# Editing a minibinder against a cyclic nucleotide-binding domain-containing protein

The target is a cyclic nucleotide-binding domain-containing protein from Bacillota.

Target sequence: MTPEEIASILDCLHAQYREYPRGSLIFQREDILLEIGIVVKGSVHLLKEDYWGRQSLLTHIEEYGMFGEAFAALGAPLTFDVLAAKDSSILFLNVRRILKSCSSACRFHQRLIQNLFLLLAEKNLELSGKVSVLAQRSIRSKLMEYLSSQADLHHSFSFTIPFNRQQLADYLSVDRSSMTVELRKMEQEHILRFDKNRFELL

Starting binder sequence: NPPDMARLVSLFDKADGAEEMDEEELKEFFEEVLEFYEAESDEEISGLLLILLAFILRLIQIKKYQRRRNQ

The two are predicted to dock like this:
């Protein structure tokens, strides 16, 4: 690309970079966002507060993670607070400028939009799979649904999952100790074998 | 300014192949661009570097989702 072509990118796209110390408020409930956030360094918590003032962690966003995109795209007020979970650096992209048609028809802008669409599609698939697992009522049913989906994904009855025990329990929204007991029961019943994060369906 | 612009042009040319990079190559590219951004004082060049960072970050996250889905 020529310097002139590169400089023209600023006609269509805008980004900002900000640092937040641990515990600082990035966005507040009821804020209407004009931009999406991307974690460059550190991490972010999305926190919801119920009527009685009880706080719960909705989501933990790690490095490279995106947040606020749905609310910014819709222009909807946030239903949660966004806090820096540790010292963090956040990149902000203006949503309206990302989606705006550029008269220059810049190839770079088109690629950015395509990659954003692919990212949202990947995120949607992951959420759909998680909903299917969480719809199961028992710890055993959650494990069976998750492990069955992993076998399908790997085209094999023997596979490795991307979670340790605590991470798997968090993903399934179950108690780690209870899940471990259930896994041992399933192994004793010859439903599966496991070692660390390796599983074999029988 | 001219050397910084030449470096910026080189990084945007490298970005033409970024969708083909694996996750580790993208992280190295990200660190290279971030280092340049942190040292840069020109407002226009800094703005372009932030946009390039956003582009690379999206690709890294796509690769992470795909890795989780496939393995």
């Amino acid at each position: 690309m020529t310097p002139e072509e590169i400089a023209s990118i600023l006609d269509c796209l805008h980004a900002q970079y900000r640092e937040y110390p641990r515990g600082s408020l990035i966005f507040q409930r009821e804020d209407i966002l004009l931009e999406i956030g991307i974690v460059v360094k550190g991490s972010v918590h999305l926190l919801k507060e119920d009527y009685w003032g009880r706080q719960s962690l909705l989501t933990h966003i790690e490095e490279y993670g995106m947040f606020g995109e749905a609310f910014a795209a819709l222009g909807a007020p946030l239903t949660f607070d966004v806090l820096a979970a540790k010292d963090s650096s956040i990149l902000f992209l203006n949503v309206r400028r990302i989606l705006k048609s550029c008269s220059s028809a810049c190839r770079f802008h088109q690629r950015l939009i395509q990659n954003l669409f692919l990212l949202l599609a990947e995120k949607n698939l992951e959420l759909s799979g998680k909903v299917s697992v969480l719809a199961q009522r028992s710890i055993r049913s959650k494990l069976m649904e998750y492990l069955s989906s992993q076998a399908d994904l790997h085209h094999s009855f023997s596979f490795t999952i991307p979670f340790n025990r605590q991470q798997l329990a968090d993903y399934l929204s179950v108690d780690r100790s209870s899940m471990t007991v259930e896994l041992r029961k399933m192994e004793q019943e010859h439903i599966l074998r496991f070692d660390k994060n390796r599983f074999e369906l029988l | 300014n001219p050397p910084d612009m030449a470096r910026l042009v080189s990084l945007f040319d490298k970005a033409d192949g970024a969708e083909e990079m694996d996750e580790e190559e993208l992280k190295e590219f990200f660190e290279e661009v971030l280092e340049f951004y942190e040292a840069e004082s020109d407002e226009e060049i800094s703005g372009l570097l932030l946009i390039l960072l956003a582009f690379i970050l999206r690709l890294i996250q796509i690769k992470k989702y795909q890795r989780r889905r496939n393995q």

Every structure here is a computer model, and every effect on binding is predicted from those models rather than measured.

## The binder's third helix and its neighbours

If the starting binder, our first reference, takes methionine 5 to tyrosine, glutamate 44 to proline and arginine 68 to asparagine, is it expected to bind better? No, it falls far short. In the reference, Met5 rests on target Pro3, Glu44 lies against target Leu10, and Arg68 pairs with target Glu126. The candidate cannot be placed reliably, so its contacts are unknown. Proline may disturb the third helix, but no edit is isolated.

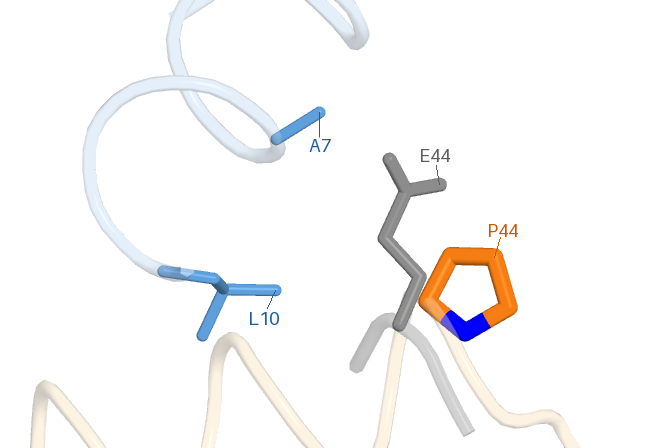
Glutamate 44 to proline near target Ala7 and Leu10, with the old side chain gray, the new one orange and target residues blue. In every panel, a dashed line is a polar contact in that particular model; the description keeps to bonds found in a majority of the models.

Is a candidate with lysine 27 to serine, phenylalanine 55 to methionine and leucine 57 to isoleucine predicted to bind worse than the reference? Yes, much worse. Lys27 and Leu57 originally share target Tyr64, while Phe55 meets target Phe108, Arg111 and Leu112. Two of the swaps look conservative, yet no dependable binding position emerges to explain the loss.

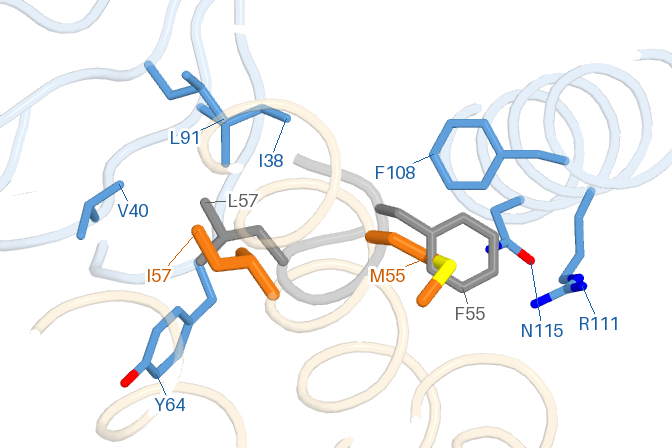
Leucine 57 to isoleucine and phenylalanine 55 to methionine, with target Ile38, Tyr64, Phe108 and Arg111.

Would lysine 27 to methionine, leucine 48 to glutamate and isoleucine 62 to phenylalanine be a step backward? Yes, predicted binding worsens sharply. The reference sets Leu48 among target Ile6, Ile9 and Leu10, and Ile62 against target Asn115 and Leu119. Burying a charge in the first, oily patch could be costly, though the candidate's placement is too uncertain to confirm it.

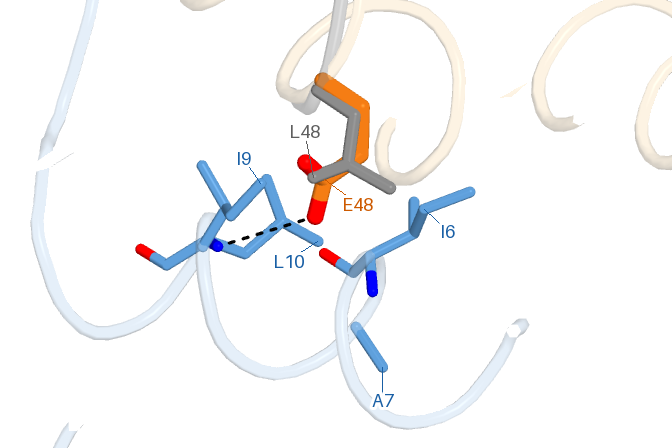
Leucine 48 to glutamate beside target Ile6, Ile9 and Leu10.

Is predicted binding preserved with alanine 15 to glutamine and glycine 47 to glutamate? No, it is greatly reduced. The backbone of Ala15 originally hydrogen-bonds to target Arg111, and Gly47 just grazes target Leu10. There may be no room for glutamate where glycine sits, but without a trustworthy model of the complex this remains a guess.

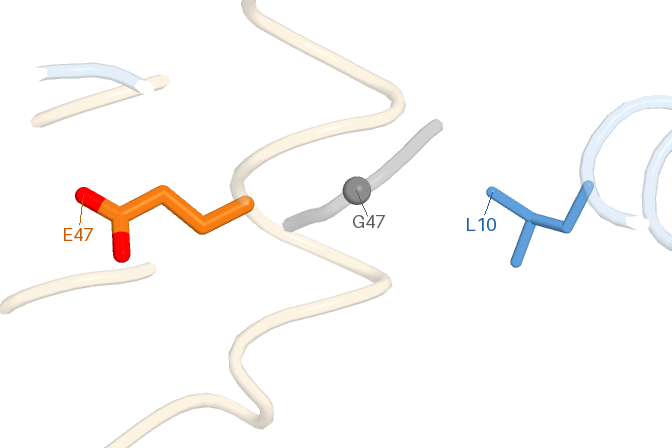
Glycine 47 to glutamate near target Leu10, with the candidate overlaid on the reference's pose.

## The middle of the interface

Do tyrosine 37 to leucine, phenylalanine 55 to glycine and arginine 58 to isoleucine make a poorer binder? No, a far better one is predicted. Position 37 lets go of target Tyr17, and Gly55 only brushes target Leu112. However, where Arg58 lay against target Ile38, Ile58 nestles among target Met66, Asn115, Leu116 and Leu119. Binder Leu34 and Leu53 also reach target Val40, and binder Asp16 gains a salt bridge to target Arg107. Replacing a charge in mostly hydrophobic surroundings is a plausible benefit, though the edits are not separated. All three carry forward into the new reference.

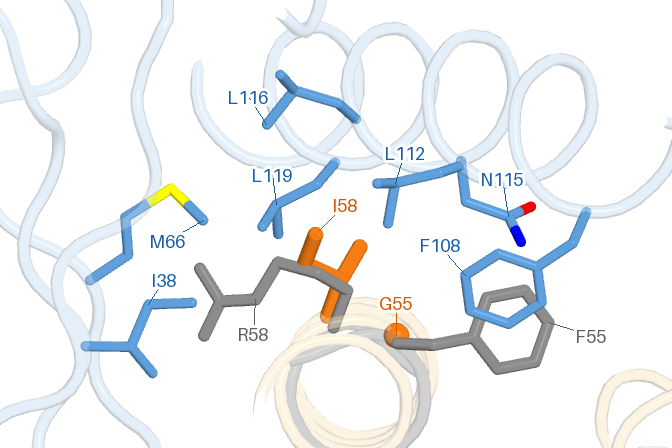
Arginine 58 to isoleucine and phenylalanine 55 to glycine, with target Met66, Phe108, Leu112, Leu116 and Leu119.

Do aspartate 13 to leucine, leucine 50 to lysine and leucine 57 to tryptophan tend to improve or spoil predicted binding? They tend to spoil it. Lys50 keeps leucine's partners, and Trp57 adds target Met66, Leu119 and a hydrogen bond to the backbone of target Tyr64. But position 13 loses its bond to the backbone of target Met1, and the first helix sheds contacts with target Pro3 and Ile6, perhaps outweighing those gains.

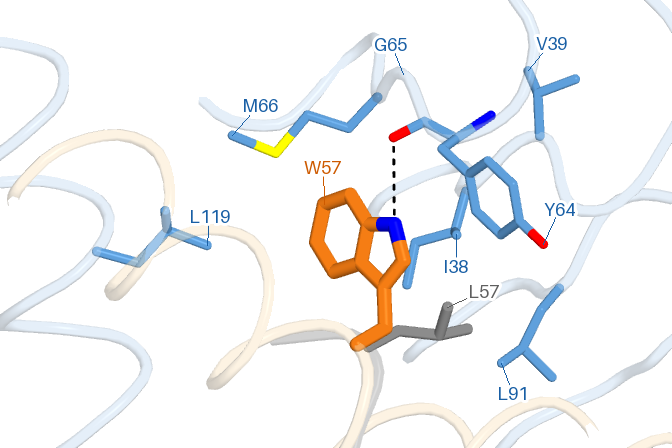
Leucine 57 to tryptophan among target Ile38, Tyr64, Met66 and Leu119.

Assuming a candidate with leucine 57 to phenylalanine and arginine 69 to leucine were built, would it beat the reference? Probably not; its predicted binding is far weaker. Phe57 retains target Ile38 and Tyr64 and adds Gly65 and Met66, but binder Leu53 and Ala54 leave target Leu91. Position 69 trades a salt bridge with target Glu122 for contact with target Leu125. The bulkier ring, the missing charge pair or both could be responsible.

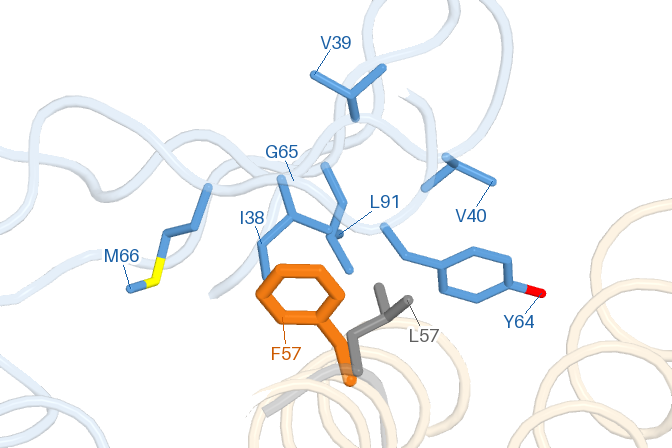
Leucine 57 to phenylalanine among target Ile38, Tyr64, Gly65 and Met66.

Is modelled binding worse with valine 9 to isoleucine, leucine 50 to glutamate and leucine 57 to alanine? No, it is about equivalent, and the reference stays. Ile9 covers target Pro3 and Ile6 just as valine does. Glu50 keeps target Tyr17 and Leu91 while giving up target Ala15 and Gln16, and Ala57 holds only target Tyr64. Apparently neither leucine is essential in this combination.

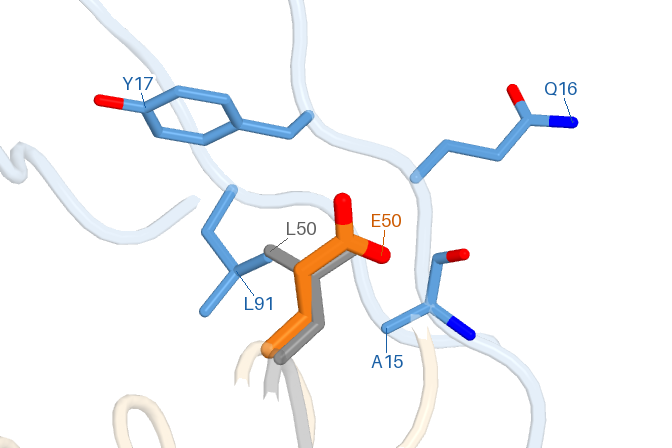
Leucine 50 to glutamate beside target Ala15, Gln16, Tyr17 and Leu91.

Would alanine 54 to methionine and leucine 57 to isoleucine set this binder back? Yes, computed binding worsens. Met54 adds target Ile38 to alanine's partners, Leu91 and Leu93, and Ile57 keeps leucine's contacts. Meanwhile binder Leu34 and Leu53 lose target Val40. Extra bulk or branching against the target's strands may prop neighbouring side chains away.

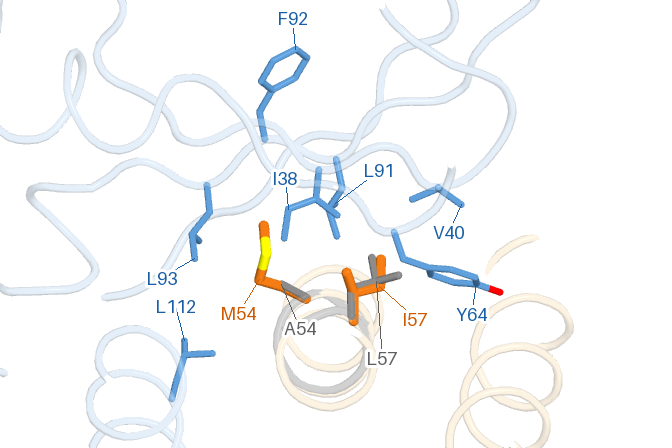
Alanine 54 to methionine and leucine 57 to isoleucine, with target Ile38, Val40, Tyr64, Leu91 and Leu93.

## Hydrophobic contacts across the helices

Does predicted binding survive leucine 8 to glycine, phenylalanine 30 to leucine and isoleucine 60 to asparagine intact? No, it drops steeply. Position 8 loses target Ile6, position 30 keeps target Tyr64 but loses Val40, and Asn60 scarcely reaches the Tyr64 ring that isoleucine leans on. Each edit removes hydrophobic surface, and glycine may also loosen the first helix, which loses further contacts.

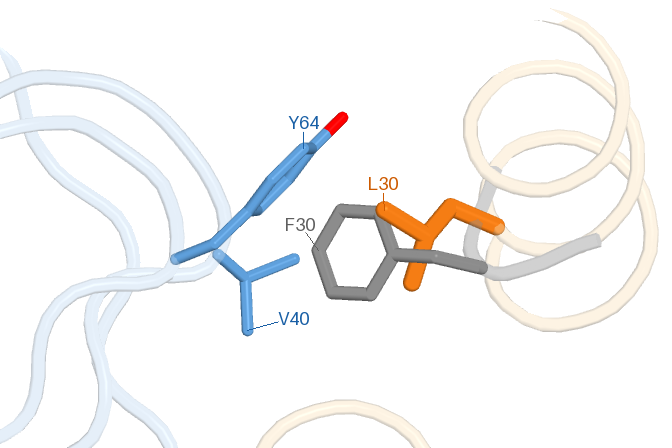
Phenylalanine 30 to leucine near target Val40 and Tyr64, with the reference binder overlaid on the candidate's pose.

Is a candidate with phenylalanine 12 to aspartate and isoleucine 62 to asparagine expected to be a poorer binder? Yes, much poorer. Asp12 forms salt bridges with target Arg107 and Arg111, and Asn62 hydrogen-bonds to the backbone of target Asn115 and Leu119, both of which isoleucine rests against. But the Phe12 ring no longer covers target Ile6 and Ile9. The new polar contacts seem a poor exchange for hydrophobic burial.

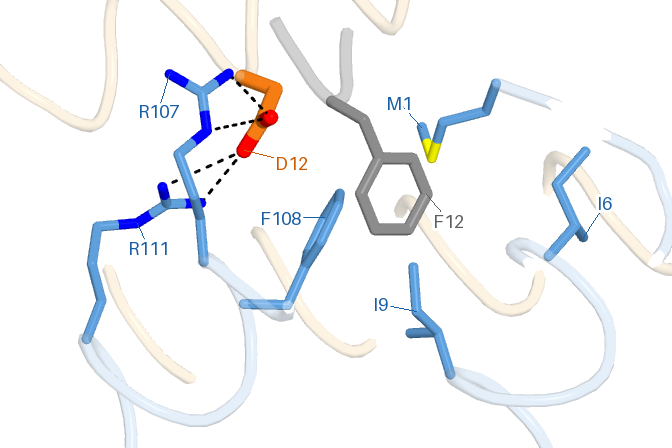
Phenylalanine 12 to aspartate, with target Ile6, Ile9, Arg107, Phe108 and Arg111.

Are leucine 53 to arginine, isoleucine 58 to tyrosine and arginine 69 to serine predicted to help or harm binding? They harm it severely. In the reference, Leu53 lies on target Val40 and Leu91, Ile58 fits beside target Leu116 and Leu119, and Arg69 pairs with target Glu122. The candidate finds no convincing position. A buried charge, an oversized ring and a lost salt bridge are all possible causes.

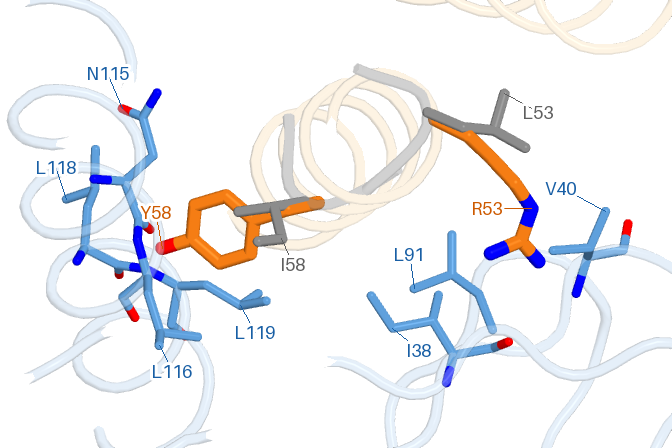
Isoleucine 58 to tyrosine and leucine 53 to arginine near target Val40, Leu91, Leu116 and Leu119, with the candidate overlaid on the reference's pose.

## Around the target helix from Arg107 to Glu126

If built, would a candidate with glycine 55 to phenylalanine and glutamine 66 to arginine outdo the reference? Most likely, yes; it is predicted to bind better. Where glycine offers almost nothing, the restored ring meets target Phe108, Arg111 and Leu112. Arg66 turns a hydrogen bond with target Glu122 into a salt bridge, and binder Ala15 regains its backbone bond to target Arg111. Either edit may contribute, and both carry forward into the new reference.

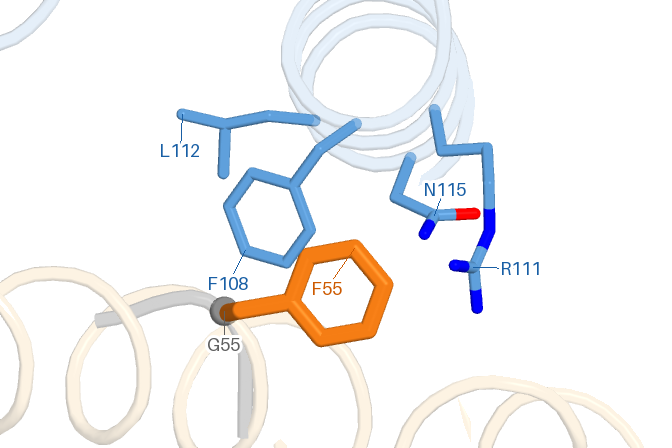
Glycine 55 to phenylalanine among target Phe108, Arg111, Leu112 and Asn115.

Is predicted binding worse after leucine 37 to tyrosine, leucine 48 to glycine and arginine 66 to glutamine? No, it is comparable, and the edits are not kept. Leu37 touches target Tyr17 in this reference, as does tyrosine, and Gln66 returns to hydrogen bonding with target Glu122. Gly48 gives up target Ile6 and Ile9 and only skims Leu10. The contacts do not explain why this costs so little.

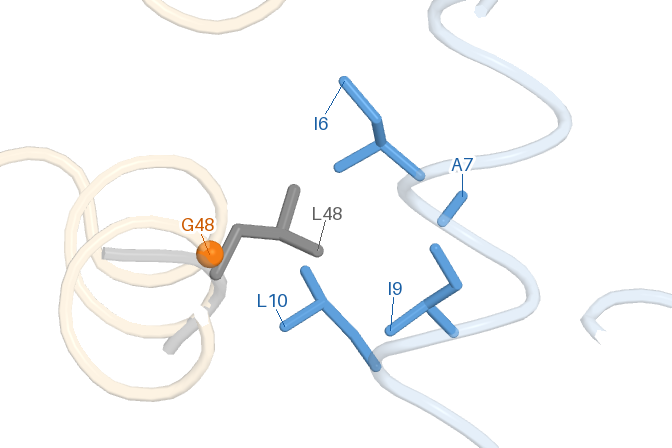
Leucine 48 to glycine beside target Ile6, Ile9 and Leu10.

Would isoleucine 60 to tryptophan and tyrosine 65 to lysine be a step backward? No, the prediction is more like standing still, so the reference remains. Trp60 takes over isoleucine's contact with target Tyr64. Lys65 lies along target Leu119, Glu122 and Lys123, as tyrosine does, and forms a salt bridge with target Glu126. Its long hydrocarbon stem may stand in for the ring.

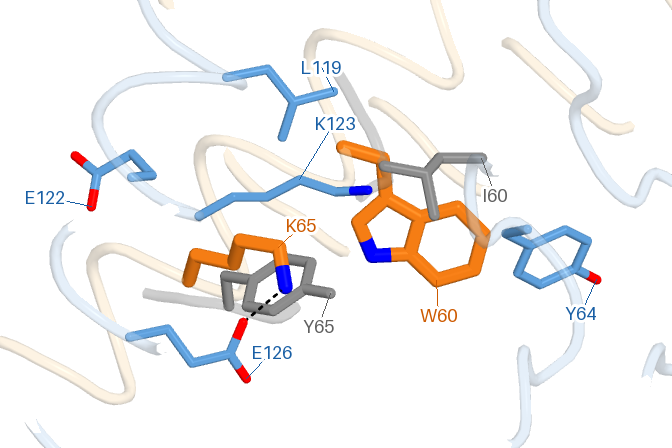
Tyrosine 65 to lysine and isoleucine 60 to tryptophan, with target Tyr64, Leu119, Glu122, Lys123 and Glu126.

Is modelled binding preserved with glutamate 19 to tyrosine and arginine 66 to tyrosine? No, it is reduced. Glu19 offers a salt bridge to target Arg111 and a hydrogen bond to target Asn115, whereas Tyr19 makes only glancing contact with the latter. Tyr66 likewise forfeits the salt bridge to target Glu122. Neutral rings appear ill suited to these charged partners.

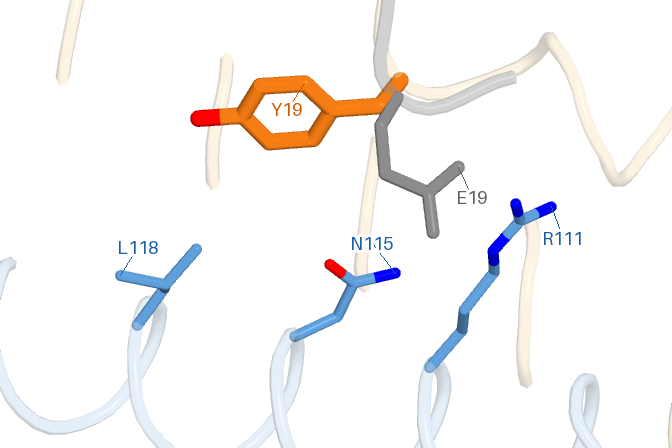
Glutamate 19 to tyrosine near target Arg111, Asn115 and Leu118.

Do alanine 15 to valine and isoleucine 51 to leucine yield a poorer binder? No, an equivalent one is predicted, and the reference is unchanged. Val15 keeps the hydrogen bond to target Arg111, which uses the binder's backbone. Leu51 stays on target Leu13 and Phe108 while exchanging target Ile9 for target Ala15, seemingly an even trade.

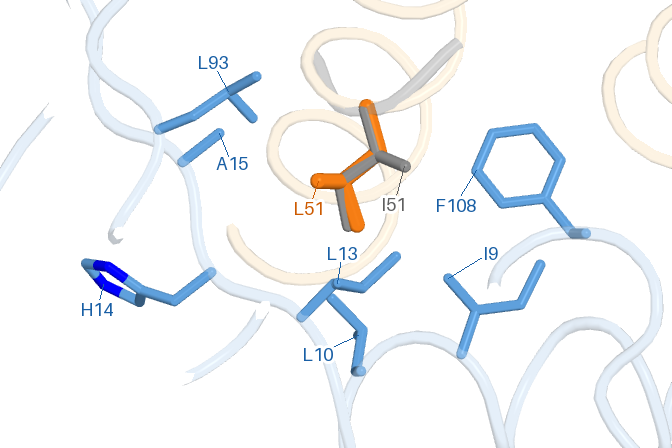
Isoleucine 51 to leucine among target Ile9, Leu13, Ala15 and Phe108.

Do phenylalanine 12 to valine, phenylalanine 55 to arginine and arginine 66 to tyrosine tend to improve or spoil computed binding? They tend to spoil it. Val12 reaches only target Met1, abandoning Ile6, Ile9 and Phe108. Arg55 keeps the ring's partners and hydrogen-bonds to target Asn115, but brings its positive charge close to target Arg111. Tyr66 again loses the pairing with target Glu122. Any of these could contribute.

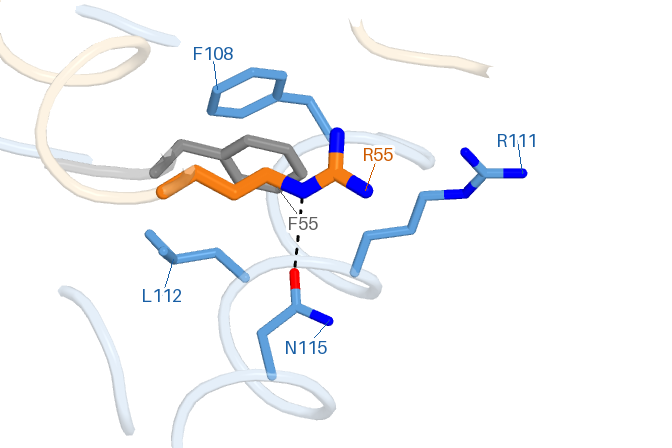
Phenylalanine 55 to arginine among target Phe108, Arg111, Leu112 and Asn115.

## The whole interface

The best design overall differs from the start by tyrosine 37 to leucine, arginine 58 to isoleucine and glutamine 66 to arginine. It is predicted to bind far better than the starting binder, and its interface is modelled with confidence.

Final binder sequence: NPPDMARLVSLFDKADGAEEMDEEELKEFFEEVLEFLEAESDEEISGLLLILLAFILILIQIKKYRRRRNQ

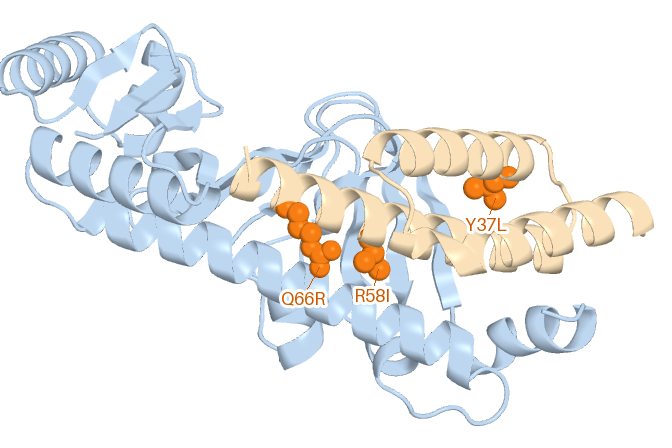
The final complex, with the target pale blue, the binder pale orange and the side chains that differ from the start as orange spheres.

What does this target want from a binder? The predictions favor a hydrophobic centre bordered by complementary charges, though every candidate combines edits, so single-position preferences are inferences. At the centre, they favor isoleucine at binder position 58, against target Met66, Leu116 and Leu119, with aliphatic side chains at 53 and 62. Phenylalanines at 12 and 55 and isoleucine or leucine at 51 gather around target Phe108. At the borders, acidic residues at 16 and 19 suit the target's Arg107 and Arg111 patch, while arginines at 66, 68 and 69 suit its Glu122 and Glu126.

There is some latitude: glycine at 48, glutamate at 50, alanine at 57, tryptophan at 60, lysine at 65 and glutamine at 66 all appear in candidates predicted to hold their own. The predictions argue against added bulk at 47, 54 and 57, charge at 12, 48, 53, 55 and 58, tyrosine at 19, 58 and 66, and stripping hydrophobic surface from 8, 30 and 60 together. Extra contacts at one position often come with losses elsewhere, so each edit is best judged across the whole interface.